Designing a minibinder against the flagellar protein FliT

The binding site on FliT, a flagellar protein from Bacillaceae, posed a problem of mixed chemistry. It was a long, mostly helical surface where hydrophobic side chains lay among charged and polar ones, so a 64-residue minibinder had to cover the greasy patches while accommodating the charges beside them. All structures and outcomes here were computed predictions, and none was tested experimentally.

Target sequence: MTAIQQVYSITEQLFHLLTKPVDKDQREDHINKITELLDEREQHILQVKAPFSADEKKLFNQVVAWNETIEKKFVVLKQQIQQDMVQLKKSKSSNQQYTNPYQHVSTSDGMFYDKRK

Starting binder sequence: MKTEEEILKEELKKIIKEIENLILFIVIVLLLGDDKGSDKVEEIFSEKKEKFKEKQKKLYKKLQ

Computed backbone of the complex, before any changes:
């Protein structure tokens, strides 16, 4: 296969891979597989030279269309990961910030003592 | 073993890097499709060439 055909084939694989739903517990492995395909695609794009034939331009037009969809799906994945990080921080913050008055009232070690002064 | 926080940080780092690479890839492909853009594509490749070389070496080791 030519370098352009390799770029096309890998981009098609990426597009189909990213249309599949992935559970959070499998997401890191899914991202790793995607990264390997992207690394392989980058190696082939280094071999590509302009100018292109009409047929080659058609292949790259499809690659551009798929790549734009792939980017949008990555932005969605990024947002999902960021939301998970926010939720994790929220869980830690709830332990420390809003429950300190409640622990201050109910658990009442040193802070209860301060309250009764 | 990785904590949930470590997993999330690794996922985010990889996704951000790949979004940047996907954007660069589209710019390269659009410039390759424009005959006037070939010199600019060579400039972009030169700037990123060292990064691509390191990734290429890693893949070569996996294939052995």
């Amino acid at each position: 296969m030519t370098a352009i055909q390799q770029v096309y084939s890998i981009t098609e694989q990426l597009f189909h891979l990213l249309t599949k739903p992935v559970d959070k517990d499998q997401r890191e492995d899914h991202i790793n597989k995607i990264t390997e395909l992207l690394d392989e695609r980058e190696q082939h794009i280094l071999q590509v030279k302009a100018p292109f034939s009409a047929d080659e331009k058609k292949l790259f037009n499809q690659v551009v269309a798929w790549n734009e969809t792939i980017e949008k799906k990555f932005v969605v994945l990024k947002q999902q990961i960021q939301q998970d990080m926010v939720q994790l921080k929220k869980s830690k913050s709830s332990n420390q910030q809003y429950t300190n008055p409640y622990q201050h009232v109910s658990t009442s070690d040193g802070m209860f003592y301060d309250k009764r002064k | 073993m990785k904590t949930e926080e470590e997993i999330l940080k690794e996922e985010l780092k990889k996704i951000i890097k790949e979004i940047e690479n996907l954007i660069l890839f589209i710019v390269i492909v659009l410039l390759l499709g424009d005959d006037k853009g070939s010199d600019k594509v060579e400039e972009i490749f030169s700037e990123k060439k060292e990064k691509f070389k390191e990734k290429q070496k890693k893949l070569y080791k996996k294939l052995q």

The starting binder laid its first helix along the site, from the target's K24 and L88 at one end to its F52 and F60 at the other. The second helix reached the target's I45 and L46. In each round, a script mutated the parent sequence, meaning the best design so far, and the variant was compared with that parent.

In round 1, the model output for K2W+K9Y was impaired binding. The binder's K2, in the opening loop, had formed a salt bridge with the target's E28, while K9 on the first helix only grazed the target's M85. The aromatic replacements removed two positive charges, but the variant could not be placed reliably, and neither mutation could be singled out.

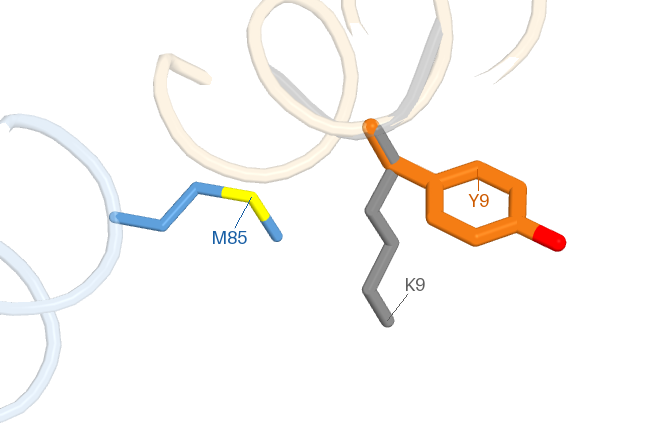
K9Y beside the target's M85, with the old side chain in gray, the new one in orange and target residues in blue. Throughout, dashed lines are the polar contacts of just the one model drawn; a bond that most other predictions lack is treated as absent in the text.

The predicted outcome of F25V in round 2 was a loss of binding. The binder's F25, on the first helix, had rested against the target's V7, R41, I45, V63 and N67. Valine gave no dependable complex, probably because its short, branched side chain could not span the space the ring had filled.

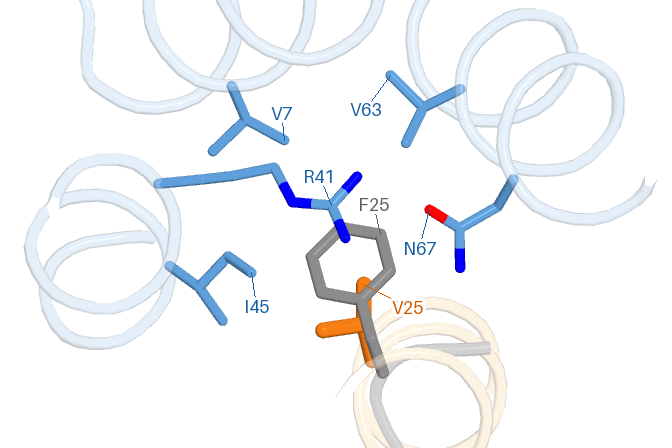
F25V with the target's V7, R41, I45, V63 and N67.

The round 3 mutant, E11Q+E18F+F25A, was classified as affinity-neutral by prediction and was not kept. On the first helix, Q11 traded a salt bridge with the target's R27 for hydrogen bonds to R27 and E28. The binder's E18 had lain against the target's L38 and F74, close to the like charge of D39; F18 removed that charge and also reached I31, I34 and T35. Meanwhile, the binder's A25 gave up most of its ring's contacts, so gains and losses may have cancelled.

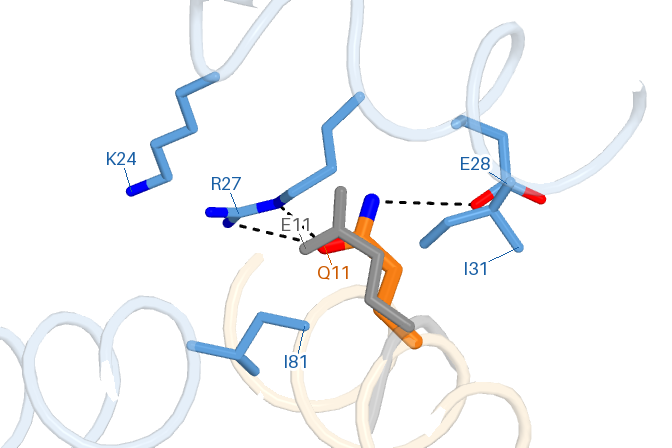
E11Q with the target's K24, R27, E28, I31 and I81.

For L22Q in round 4, the model indicated impaired binding. Midway along the first helix, L22 had nestled against the target's I70, E71 and F74, with a backbone hydrogen bond to N67. No convincing arrangement emerged with glutamine, whose amide may have been costly to bury in this partly hydrophobic spot.

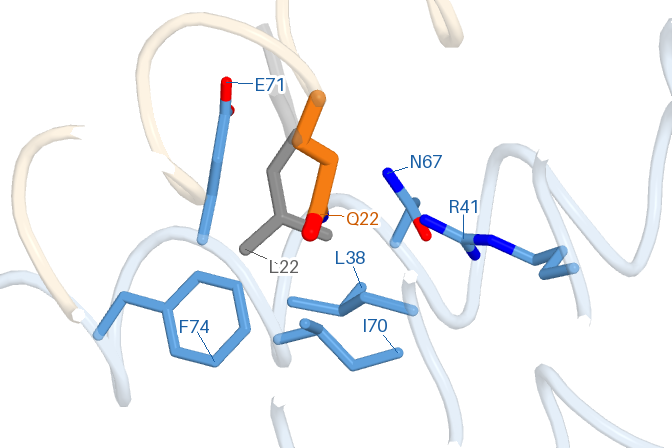
L22Q with the target's L38, R41, N67, I70, E71 and F74.

The computed outcome of L8N+I23Y+V29Y in round 5 was a large loss of binding. All three positions lay on the first helix, where L8 had met the target's D84, M85 and L88, I23 its E71, and V29 its F60 and V64. The variant's placement was uncertain. Either the polar asparagine or crowding by the tyrosines could have been responsible.

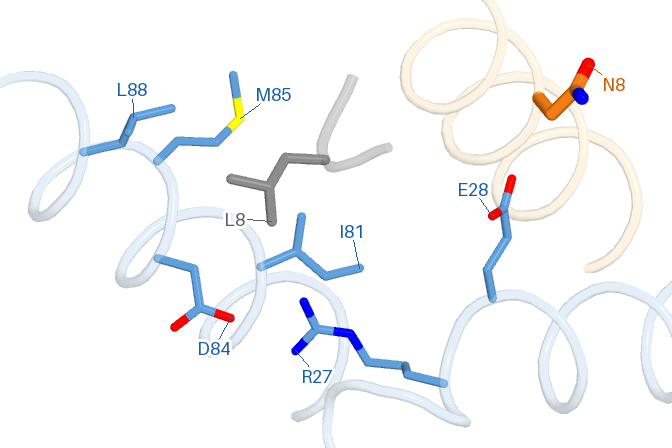
L8N, laid onto the earlier design's pose, with the target's R27, E28, I81, D84, M85 and L88.

In round 6, K2L+L8G+L22I was predicted to be strongly affinity-reducing, and its binding mode was unresolved. Leucine could not make the binder's K2 salt bridge, glycine removed the side chain that had covered the target's M85 and L88, and isoleucine put a branch near the backbone beside the target's N67. Glycine also tends to destabilize helices. The cost could not be divided among these changes.

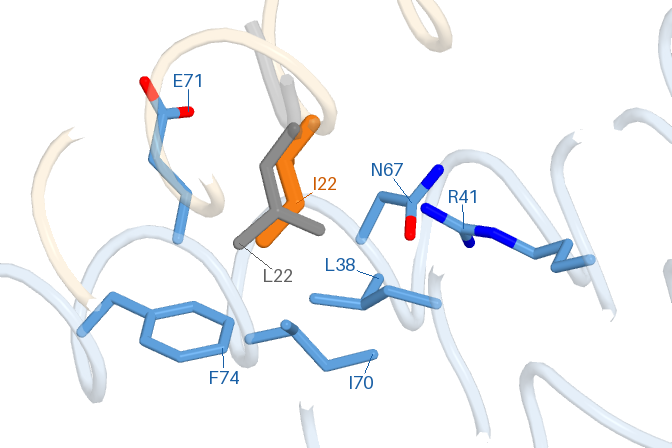
L22I with the target's L38, R41, N67, I70, E71 and F74.

The model output for E11Q+E18F+K55E in round 7 was improved binding, and this variant became the parent sequence. The binder's Q11 again hydrogen-bonded to the target's R27 and E28, and F18 spread across I31, I34, T35, L38 and F74. The binder's K14 gained a salt bridge to the target's E28 as K2 lost its own. Position 55, on the second helix, made no lasting contact with either side chain. Removing acids near the target's E28 and D39 while covering more hydrophobic surface plausibly helped, although no mutation was isolated.

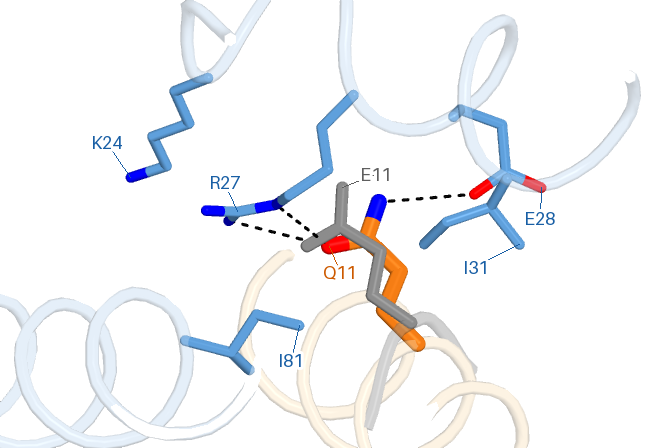
E11Q with the target's K24, R27, E28, I31 and I81.

Round 8 tried F25A+K48A, and the predicted outcome was a large loss of binding. The binder's A25 only brushed the target's R41 and I45, leaving V7, V63 and N67 behind. Position 48 on the second helix had no persistent contact before or after. The missing ring was the likelier cause, in line with F25V, though an indirect effect of K48A remained possible.

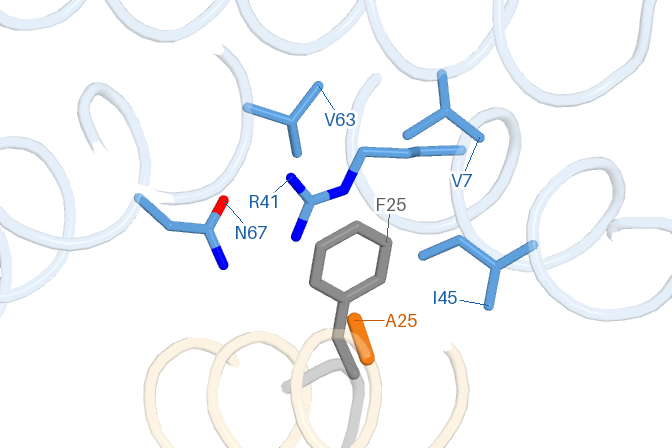
F25A with the target's V7, R41, I45, V63 and N67.

In round 9, F45Y was classified as affinity-neutral in the prediction and was not adopted. In this parent, the binder's F45 on the second helix no longer touched the target consistently, and neither did tyrosine. The added hydroxyl apparently had little to gain or disturb.

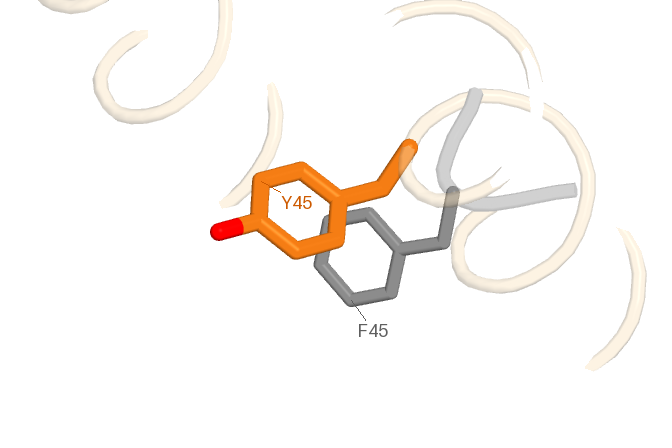
F45Y, with the old binder laid onto the new pose and no target residue close enough to be drawn.

The model output for I23K in round 10 was improved binding, so it entered the parent sequence. The binder's I23 had by then no stable contact, whereas lysine lay against the target's E71. A long, positively charged side chain probably suited this acidic neighbor better than a short hydrophobic one. On the second helix, F45 also met the target's I45, and K48 its E42.

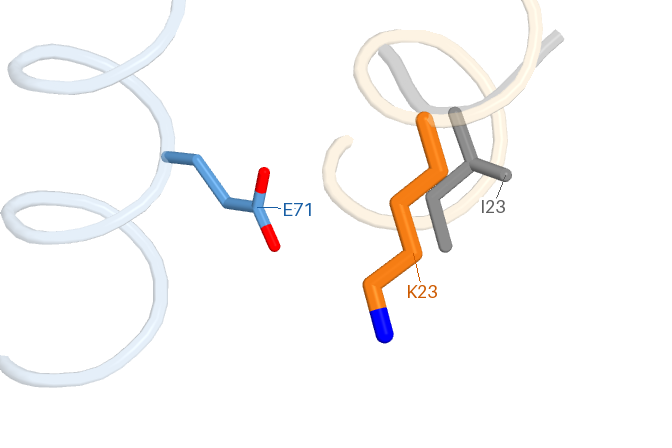
I23K with the target's E71.

The computed outcome of K14P+F18M+F25R in round 11 was a large loss of binding, with no trustworthy placement. On the first helix, K14 had paired with the target's E28, F18 had covered the patch around L38, and F25 the one around V7 and I45. Proline disrupts helices, methionine lacks the broad ring, and arginine would bring a positive charge toward the target's R41. Any of these might have contributed.

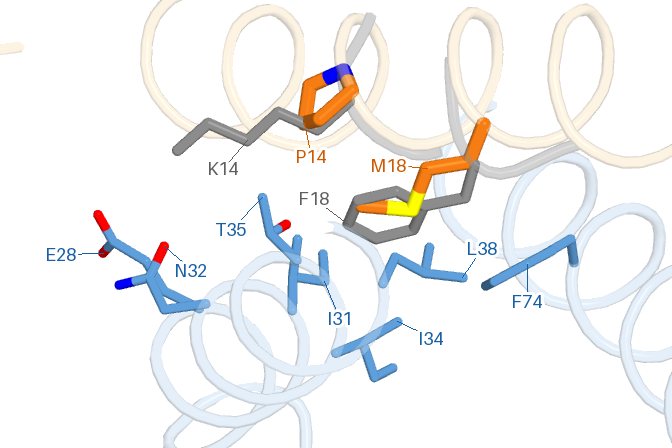
F18M and K14P with the target's E28, I31, N32, I34, T35, L38 and F74.

The round 12 mutant, L22A+I26A, was predicted to be affinity-enhancing and became the parent sequence. The binder's A22 kept the backbone hydrogen bond to the target's N67 and still touched E71 and F74, though no longer I70. One turn along, I26 had leaned on the target's V64 and N67, while A26 only skimmed N67. Elsewhere, the binder's I15 reached the target's I81, and N21 its L38. Small, helix-favoring alanines may have let the helix settle better without burying a polar group, but their separate effects were unknown.

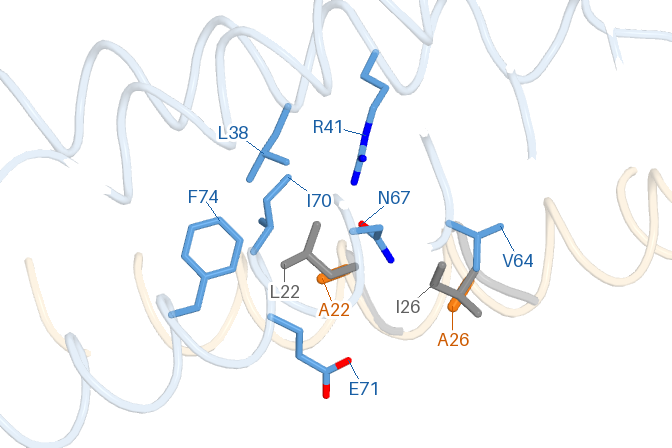
L22A and I26A with the target's L38, R41, V64, N67, I70, E71 and F74.

For E4Q+K14N+F18E in round 13, the model indicated impaired binding. The first two mutations removed salt bridges from the binder's first helix to the target's K24 and E28. The binder's E18 hydrogen-bonded to the target's T35 but lost I31, and put a charge back on a largely hydrophobic patch. The new hydrogen bonding apparently did not repay the combined losses.

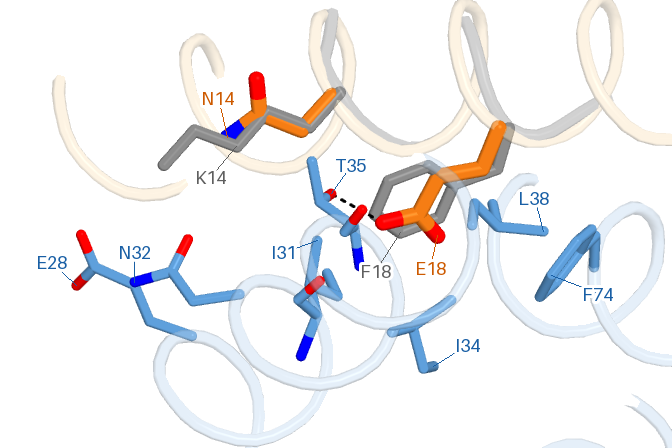
F18E and K14N with the target's E28, I31, N32, I34, T35, L38 and F74.

The predicted outcome of N21A+F25A+V29F in round 14 was no real change in binding, and the parent stayed. The binder's A21 touched the target's L38 as asparagine had, while A25 again shed most of its contacts. However, position 29 went from glancing contact with the target's I45 and V64 to a broad fit against V7, I45, F60, V63, V64 and N67. The new ring, one turn along the helix, seemed to stand in for the old one.

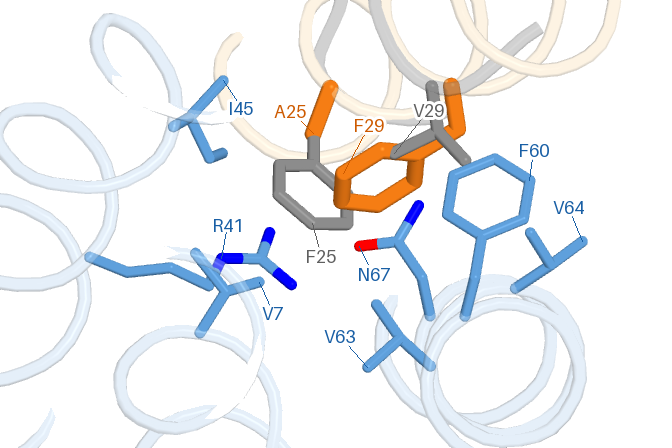
V29F and F25A with the target's V7, R41, I45, F60, V63, V64 and N67.

In round 15, I15V+F45Y+L63V was expected to be affinity-neutral and was not carried forward. On the first helix, V15 retained isoleucine's contacts with the target's I31, L77, K78 and I81. On the second, Y45 kept the target's L46 but lost E42, and position 63 stayed clear of the interface. These conservative substitutions left the hydrophobic contacts largely intact.

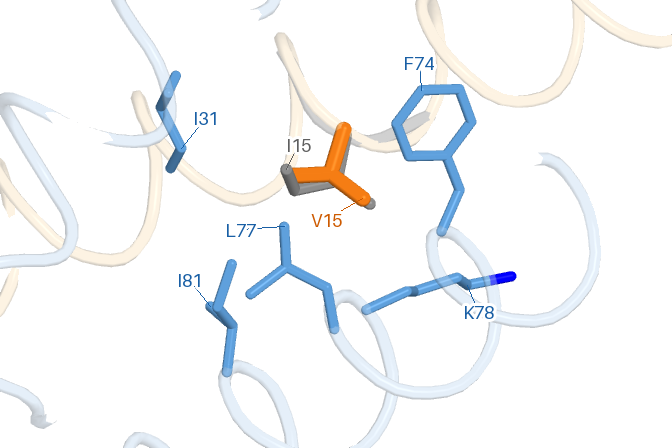
I15V with the target's I31, F74, L77, K78 and I81.

The model output for Q11E+I16W+I19W in round 16 was severely impaired binding. The binder's E11 regained its salt bridge with the target's R27, but K14 lost its pairing with E28. Further along the first helix, W16 lost isoleucine's contact with the target's K78, and W19 only grazed E71, F74 and V75, where I19 had fitted against F74, V75 and K78. The tryptophans may have been too bulky to seat, though the restored acid could have shared the blame.

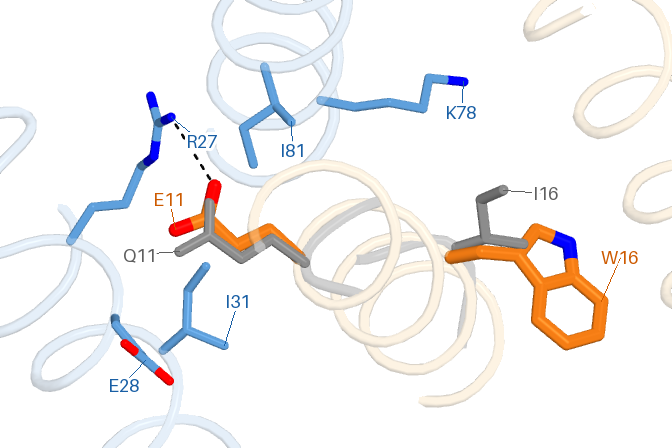
Q11E and I16W with the target's R27, E28, I31, K78 and I81.

The computed outcome of I15V+F25A+D34A in round 17 was a loss of binding. The binder's V15 kept the same partners, and loop position 34 had no regular contact either way. The binder's A25 lost the target's V7 and V63, with no replacement ring nearby. That seemed the likeliest cause, and new polar contacts from the binder's N21 and K49 to the target's R41 and E42 did not make up the loss.

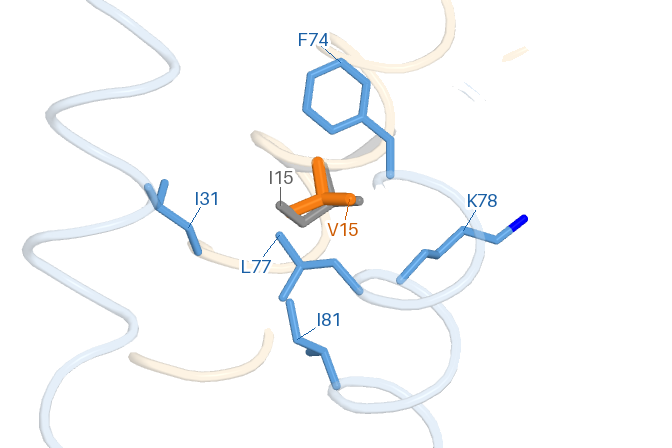
I15V with the target's I31, F74, L77, K78 and I81.

The round 18 mutant, I15V+V29F, was classified as affinity-neutral by prediction and was not kept. The binder's V15 preserved its contacts, and F29 reached the target's V7, V48, F60, V63 and V64, while the binder's L32 lost the target's F52. With the binder's F25 still present, a second ring seemed to add little.

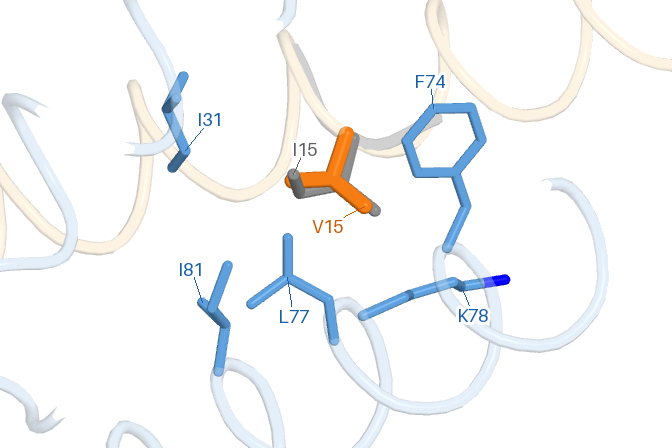
I15V with the target's I31, F74, L77, K78 and I81.

In round 19, the model output for I15V+I16L was essentially unaltered binding, and the parent was retained. The binder's V15 again held its partners, and L16 lay on the target's K78 as isoleucine had. Both positions appeared to tolerate similar aliphatic side chains.

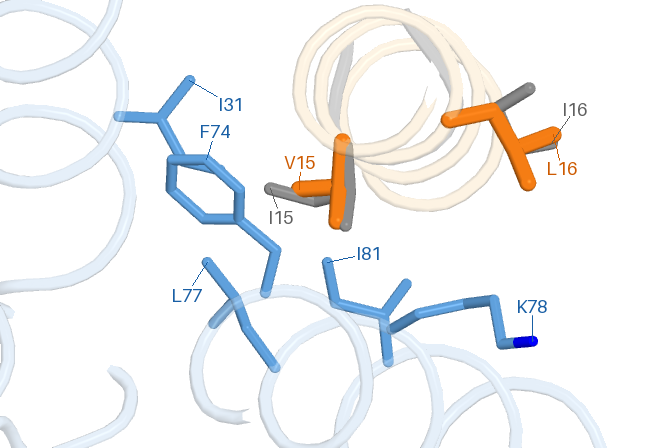
I15V and I16L with the target's I31, F74, L77, K78 and I81.

The best design overall came from round 12 and carried E11Q+E18F+L22A+K23 with the remaining changes I26A+K55E, its K23 arising from I23K. It was predicted to bind far better than the start, with a confidently modelled interface in which the binder's K23 and K48 formed salt bridges to the target's E71 and E42.

Final binder sequence: MKTEEEILKEQLKKIIKFIENAKLFAVIVLLLGDDKGSDKVEEIFSEKKEKFKEEQKKLYKKLQ

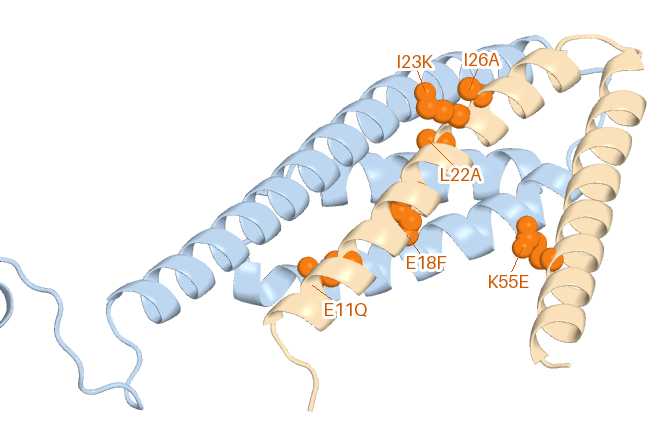
The whole final complex, with the target in pale blue, the binder in pale orange and side chains that differ from the start as orange spheres.

The predictions favored an interface carried by the binder's first helix, with phenylalanine at 18 over the target's I31, L38 and F74, and another at 25 against V7, I45 and V63. A ring at binder position 29 appeared able to replace the latter. Aliphatic side chains at binder positions 8, 12, 15, 16 and 19 covered the target's stretch from F74 to M85, while alanines were favored as a pair at 22 and 26. Among polar positions, the preferred design had glutamine at 11 by the target's R27 and E28, lysines at 14 and 23 facing E28 and E71, and glutamates at 4 and 5 facing K24 and K92.

The predictions argued against glutamine at binder position 22 and against shrinking F25 without a replacement ring. Less certainly, because they were tested only in combinations, they disfavored an acid at 18, tryptophans at 16 and 19, asparagine or glycine at 8, and proline within the binding helix.